Antibody substitutions against the sulfur carrier protein ThiS

The target is Vibrio ThiS: MSDTEIRFNDKPLVLEKPTSVEQLVKEQELPETGFAIALNNKVLPRSKWADKQLEHGDSVNLFRAIAGG

The starting antibody Fv, numbered sequentially along each chain, is: VH: QVQLVQSGAEVKKPGSSVKVSCKASGGSLSDYLVGWVRQAPGQGLEWVGSVIMRFAATNYARKFQGRVTITADKSSNIAYMELTSLRFEDTAVYYCARMYVQTDPSEYESGPGGLDVWGQGTTVTVSS VL: QSALTQPPSASGSPGQSVTISCTGTYNDIGKYNYISWYQQHAGKVPKLMIFEVNKRASGVPDRFSGSKSGNTASLTVSGLQAEDEADYYCSSLNFDDLKYVFGGGTKLTVL

Structure prediction before any mutation:
Amino acid sequence: MSDTEIRFNDKPLVLEKPTSVEQLVKEQELPETGFAIALNNKVLPRSKWADKQLEHGDSVNLFRAIAGG
Amino acid sequence: QVQLVQSGAEVKKPGSSVKVSCKASGGSLSDYLVGWVRQAPGQGLEWVGSVIMRFAATNYARKFQGRVTITADKSSNIAYMELTSLRFEDTAVYYCARMYVQTDPSEYESGPGGLDVWGQGTTVTVSS
Amino acid sequence: QSALTQPPSASGSPGQSVTISCTGTYNDIGKYNYISWYQQHAGKVPKLMIFEVNKRASGVPDRFSGSKSGNTASLTVSGLQAEDEADYYCSSLNFDDLKYVFGGGTKLTVL
């Protein structure tokens, strides 16, 4: 109840405070560009990362096109 | 060699729905996005939407939001596109095509960042 | 109306070079390099020619080349041959939101 647990790349991750998708990206030290995020089987546009609060049971998956850029 | 084989032509009435399948043979779609592209008679290519096969993660073009559902059956190597509330202007050839995406962050391999394999197309005709 | 602007037609004589432009916004063309070109002969499925601005797909002759400057991508076909007569479409992928768009297409005629 006090903690939120999500699936991050299919592994459990406990969030000890209210966390947005943008905050998750920063806390996981992910690069600023070159990847996209699916939240609960839907692509979440980067412009919406700051406003999307993670909830218990959310599934977060990363994917990227690696061919440069 | 990978091929994408689509379901056969459909003739539909306005207001009905159509569901087109796209099955890969000769290789897995696990590391791929399957995109759906349509082409009305005499017109250009138009993006409909896509699914990331590994996660069944979808993304739809704004024009089709609310009328399209794209799904993935990763174990069978099949993607589906369903378009509802059909109109005469939905008459088109509907293509599926694949594009490499990296879904395993531990891999550094790359693939072509373009739609490199296309299905044969499925003609959908909306007629009263 | 297409998100990416291409000339509706282009032409050249055998052996000449033709360049087809594809202009969009910064978010569609300038920001990322996921820009592709597709060739479509009449009645056939599209074929990937160029991906990632300037990389040739497998089996595509080296007389096909791609480039980008600012918000305009270009496909150049040199040593023009009769079989190059086809429709050519550019496309772009913005990886911020996976927005994928096509240009309106260019009919290339070999004179």

All structures and effects on binding described here come from computation, not from experiment.

What happens with I to L at heavy position 52, A to L at heavy 57 and G to D at heavy 111? In CDR-H2, I52 rests against target F63 and A57 against target N41, while G111 in CDR-H3 makes no lasting contact.

Result: The variant is a far poorer predicted binder. It cannot be placed reliably on the target, so contacts offer no explanation.

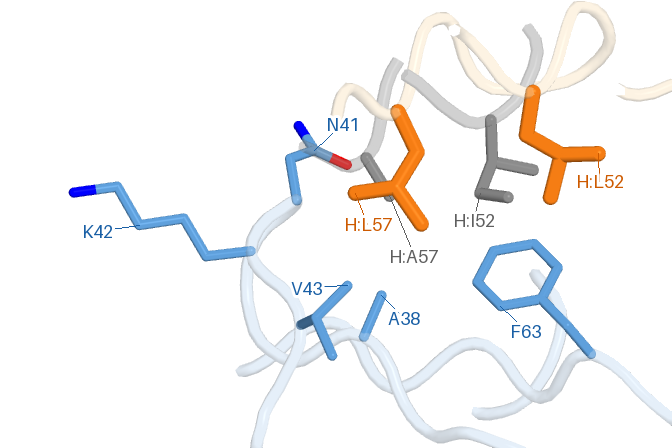
Heavy I to L at 52 and A to L at 57 near target N41 and F63, with old side chains gray, new ones orange and target residues blue. These views use one predicted model apiece and draw its polar contacts as dashes; the description keeps to bonds found in a majority of the models.

How does the starting design respond to A to G at heavy position 56 and E to P at heavy 107? A56 grazes target N41, and E107 has no stable partner.

Result: It ranks worse, and its binding position is uncertain. Both substitutions alter backbone flexibility, which may disturb the loops.

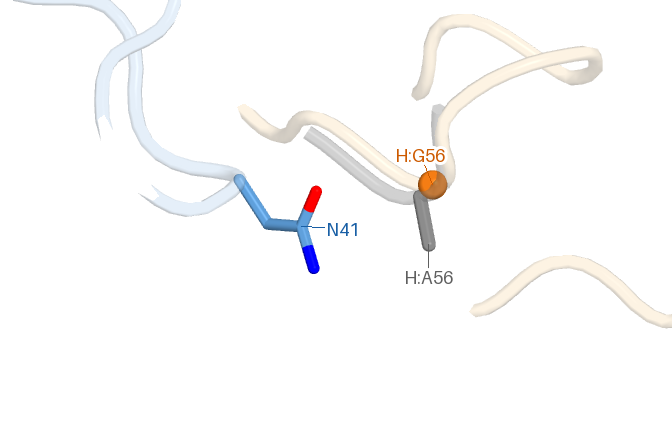
Heavy A to G at 56 beside target N41.

What does F to M at light position 95 do? This CDR-L3 ring lies across target G34, F35, A36, F63, R64 and A65.

Result: Predicted affinity increases, making this the best design so far. Methionine keeps target F35 and F63 to A65, although heavy F55 loses a backbone hydrogen bond to target N41. A flexible hydrophobic chain probably fits this patch better than a rigid ring.

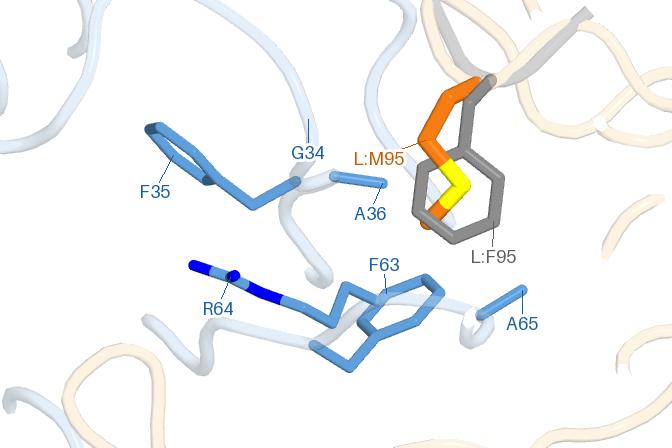
Light F to M at 95 with target G34 to A36 and F63 to A65.

What if E to K at heavy position 109 accompanies M to F at light 95? E109 brushes target I66, and M95 meets target F35 and F63 to A65.

Result: The variant underperforms in silico. K109 finds no lasting partner, and the ring regains its old contacts while heavy F55 loses target F63. The return of phenylalanine could account for the decline.

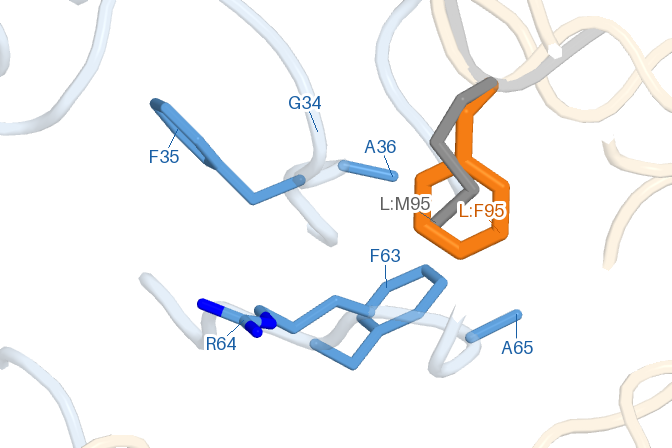
Light M to F at 95 among target F35, F63 and their neighbours.

How does R to K at heavy position 54 fare with M to F at light 95? R54 has no steady contact, whereas M95 sits on the target's F35 and F63 patch.

Result: Predicted affinity decreases. K54 is likewise unengaged, so suspicion again falls on F95, even though it adds target A36.

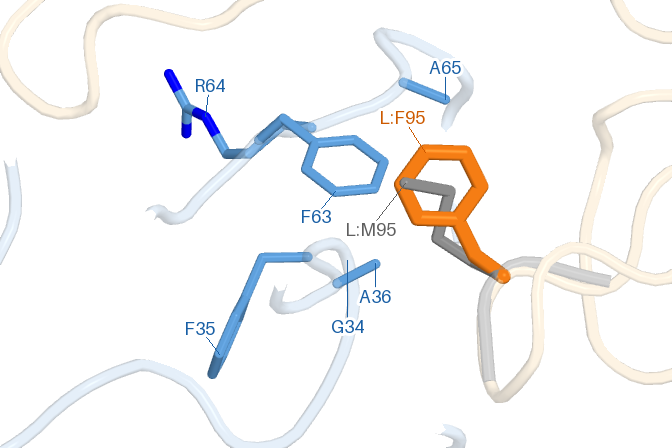
Light M to F at 95 facing target F35, A36 and F63.

What about A to G at heavy position 56, E to R at heavy 109 and M to F at light 95? A56 skims target N41, E109 skims target I66, and M95 covers target F35 and F63 to A65.

Result: This variant ranks far worse. G56 remains marginal, R109 has no stable contact, and F95 misses target F63. The causes cannot be separated, but every return to F95 has lost ground.

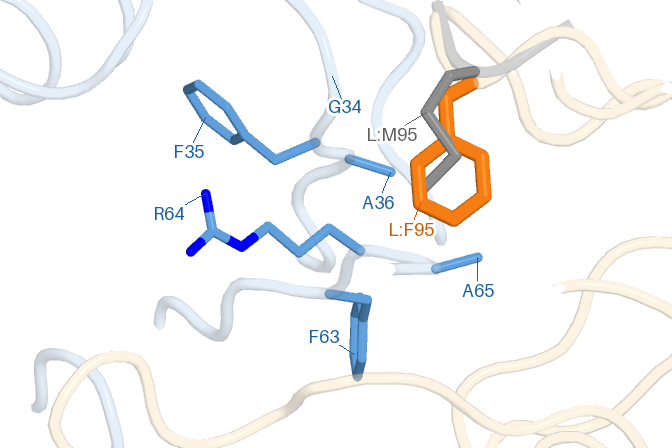
Light M to F at 95 near target G34, F63 and R64.

What follows from A to Y at heavy position 57 and Q to Y at heavy 102? A57 now touches target K42. Q102 in CDR-H3 pairs its backbone with target R64 and leans on R64 and I66.

Result: The pair is expected to reduce affinity sharply. No dependable binding position emerges, and crowding by the large rings is only a possibility.

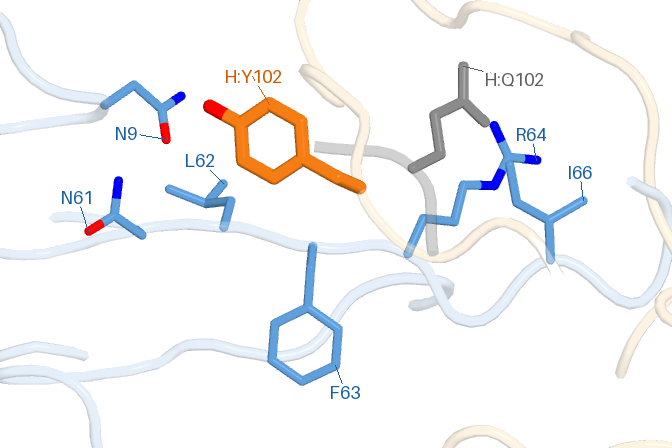
Heavy Q to Y at 102 near target F63, R64 and I66.

What is the effect of Y to G at heavy position 100 with E to K at heavy 109? Y100 presses on target I66, which E109 only grazes.

Result: The variant outperforms in silico, and both substitutions are kept. G100 forms a backbone hydrogen bond with target I66, while K109 lightly touches target I66 and A67. Removing the ring may let the backbones approach, though neither change is tested alone.

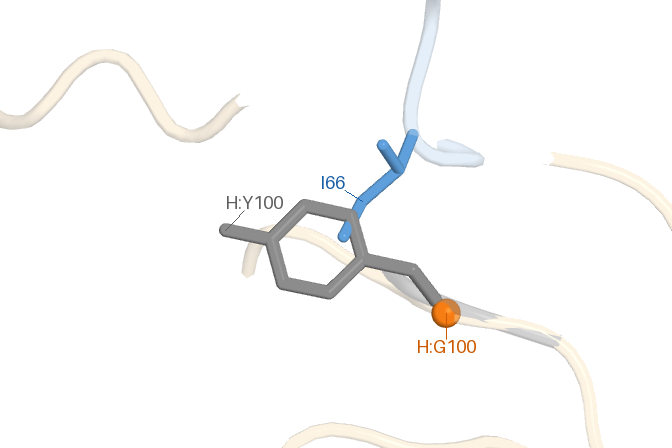
Heavy Y to G at 100 beside target I66.

How do G to S at heavy position 113 and L to V at light 98 compare? G113 is just within reach of target I66, and L98 contacts target V43 and F63.

Result: Together they give a better predicted binder, now the best design so far. S113 settles against target I66, and V98 keeps the leucine's partners. Either the added contact or the more compact hydrophobic group could be responsible.

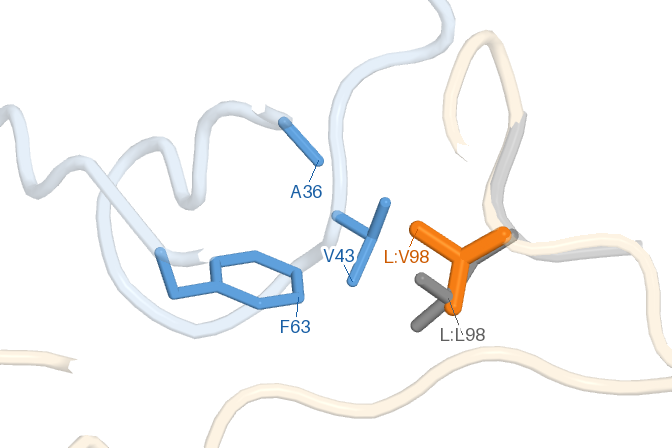
Light L to V at 98 with target A36, V43 and F63.

What does Q to Y at heavy position 102 do alone? Q102 lies along target R64, hydrogen bonding to it through both backbone and side chain.

Result: Predicted affinity decreases. Y102 has no lasting target contact, and heavy P105 loses target N9. The ring apparently fits poorly where the loop pairs with R64.

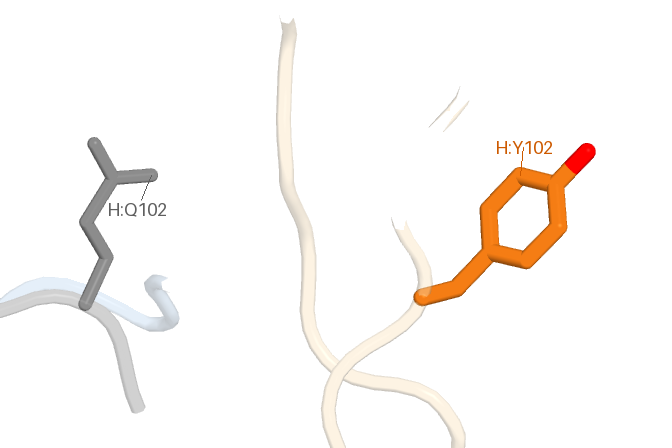
Heavy Q to Y at 102, with the old binder laid onto the new pose and no target residue close enough to draw.

What about V to G at heavy position 101? The valine only brushes target R64 and I66.

Result: The variant is a far poorer predicted binder, with no reliable placement. Such light contacts do not explain the loss. The side chain may support the loop's shape between the backbone bonds of heavy G100 and Q102.

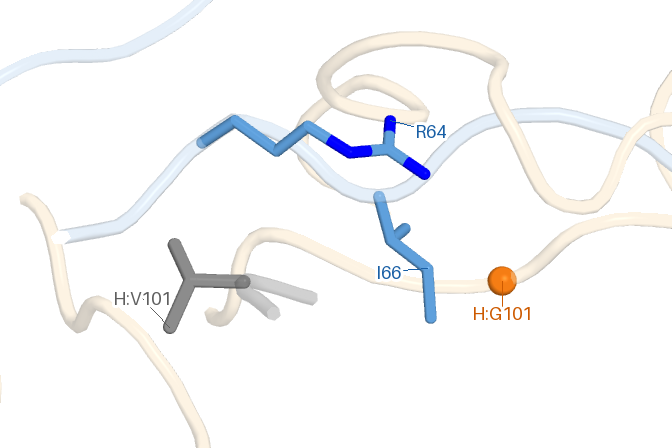
Heavy V to G at 101 near target R64 and I66, with the variant laid onto the earlier design's pose.

What happens with F to P at heavy position 55 and Y to L at light 34? F55 rests on target N61 and F63, and Y34 in CDR-L1 on target A65.

Result: The variant ranks far worse. Both replacements keep those partners, and P55 adds a backbone hydrogen bond to target N41. Elsewhere, contacts form around target G34 and R46 but vanish at K42, N9 and A67, suggesting that losing one or both rings shifts the fit.

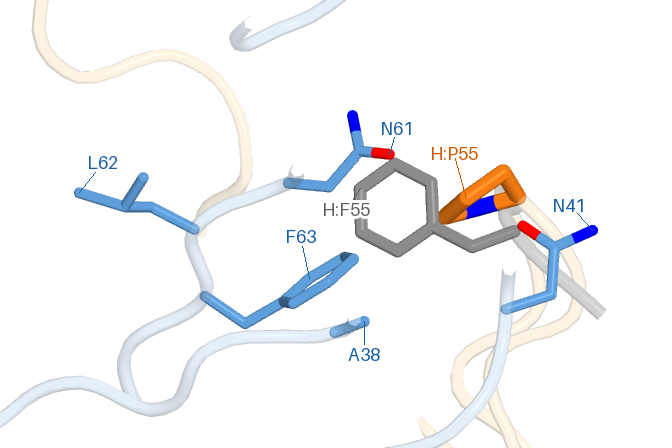
Heavy F to P at 55 with target N41, N61 and F63.

How do S to N at heavy position 110 and F to Y at light 51 fare? S110 skims the target's tail, I66 to G69, and framework residue F51 skims target G68.

Result: Predicted affinity is essentially unchanged, and neither is kept. N110 hydrogen bonds to the backbone of target G69 and heavy G111 to that of G68, while Y51 stays marginal. Bonds to a flexible tail may barely repay the cost of ordering it.

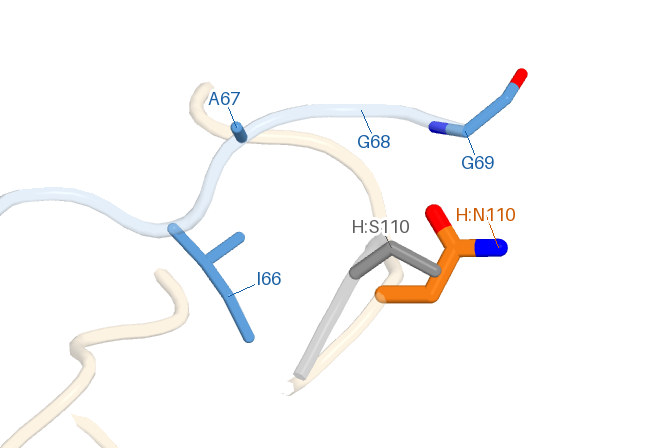
Heavy S to N at 110 along target I66 to G69.

What comes of I to V at heavy position 52, V to L at heavy 101 and P to F at heavy 105? I52 contacts target F63, V101 grazes target R64 and I66, and P105 touches target N9.

Result: The set is expected to enhance affinity and is carried forward. V52 keeps target F63, L101 reaches it, and F105 spreads over target F35, L62, F63 and R64. Fuller burial of this largely hydrophobic patch is a plausible shared cause.

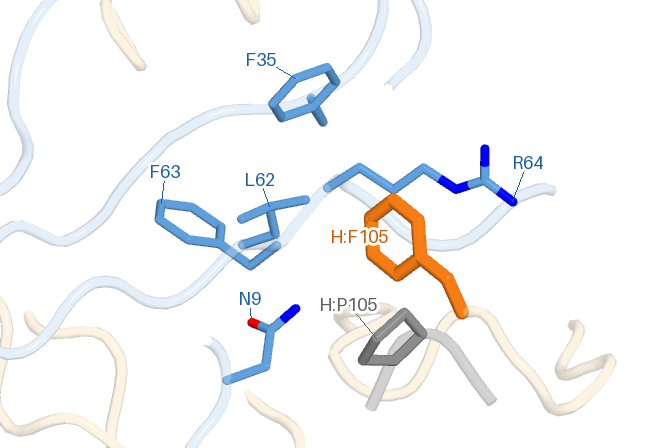
Heavy P to F at 105 with target N9, F35 and L62 to R64.

What about T to A at heavy position 58, L to F at heavy 101 and Q to L at heavy 102? T58 pairs its backbone with target N41 and V43, and its hydroxyl also bonds to N41. L101 meets target F63, and Q102 pairs with target R64.

Result: Predicted affinity decreases steeply. The backbone pairings survive, F101 adds target R64 and A65, and L102 adds target I66. The lost hydroxyl bond, crowding at 101 or lost polarity beside R64 might each contribute.

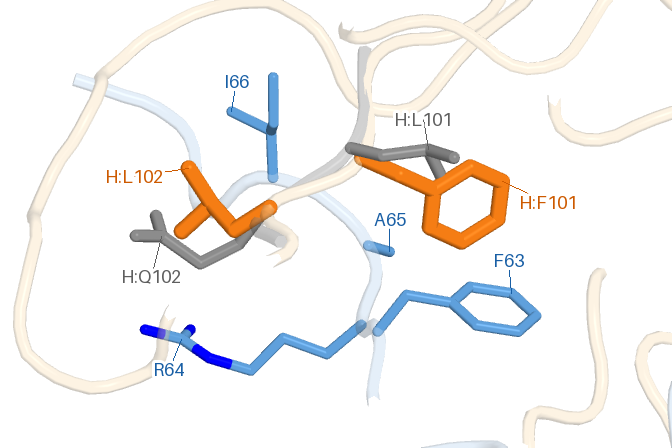
Heavy L to F at 101 and Q to L at 102 beside target F63 to I66.

What is the effect of G to P at heavy position 100 and Q to E at heavy 102? Their backbones currently bond to target I66 and R64, respectively.

Result: The variant ranks about the same and is not adopted. E102 adds a salt bridge to target R64. P100 touches target I66 but lacks an amide hydrogen and loses the bond, and heavy G111 releases target A67. Gains and losses may cancel.

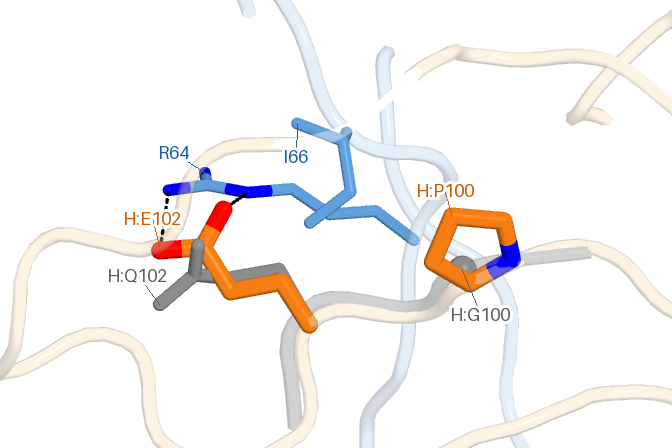
Heavy G to P at 100 and Q to E at 102 with target R64 and I66.

How do P to H at heavy position 112 and S to Y at heavy 113 compare? P112 brushes target I66, and S113 sits against it.

Result: The variant underperforms in silico. H112 remains peripheral and Y113 adds target A65, but heavy K109 loses target I66, and the bonds from heavy G111 to target A67 and light E52 to target G68 disappear. The added bulk probably displaces the tail.

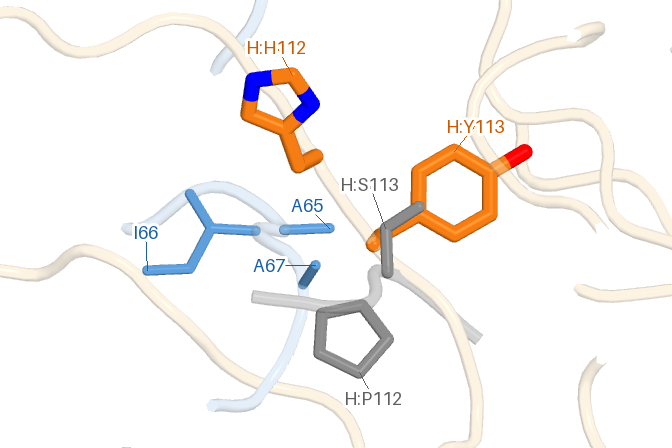
Heavy P to H at 112 and S to Y at 113 near target A65 to A67.

The best design overall carries heavy V52, G100, L101, F105, K109 and S113 with light M95 and V98. It is a far better predicted binder than the start, with a confidently modelled interface: VH: QVQLVQSGAEVKKPGSSVKVSCKASGGSLSDYLVGWVRQAPGQGLEWVGSVVMRFAATNYARKFQGRVTITADKSSNIAYMELTSLRFEDTAVYYCARMGLQTDFSEYKSGPSGLDVWGQGTTVTVSS VL: QSALTQPPSASGSPGQSVTISCTGTYNDIGKYNYISWYQQHAGKVPKLMIFEVNKRASGVPDRFSGSKSGNTASLTVSGLQAEDEADYYCSSLNMDDVKYVFGGGTKLTVL

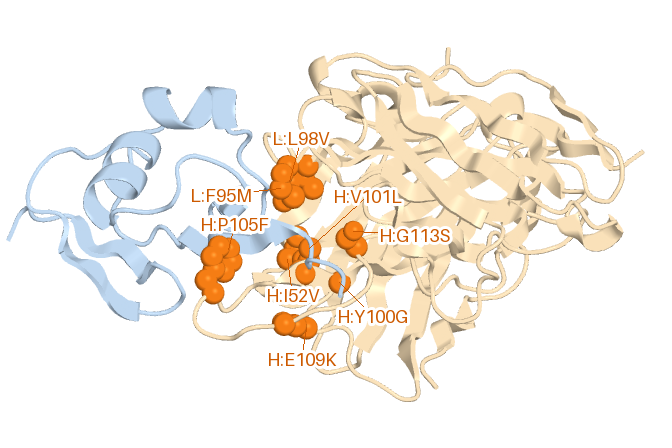
The final complex, with the target pale blue, the binder pale orange and side chains that differ from the start as orange spheres.

The predictions favor a fitted hydrophobic cover around target F63, supplied by aliphatic heavy V52 and L101 and light M95 and V98, plus aromatic heavy F55 and F105. They also favor backbone pairing: heavy T58 with target N41 and V43, polar heavy Q102 with target R64, and glycines at heavy 100 and 111 with the target's tail. Acidic light D96, never varied, keeps a salt bridge to target R46.

The substitutions disfavored on their own are phenylalanine at light 95, tyrosine at heavy 102 and glycine at heavy 101. Combined changes also argue against bulk at heavy 57, 112 and 113, and against removing the rings at heavy 55 and light 34 together. Extra contacts alone do not ensure higher predicted affinity.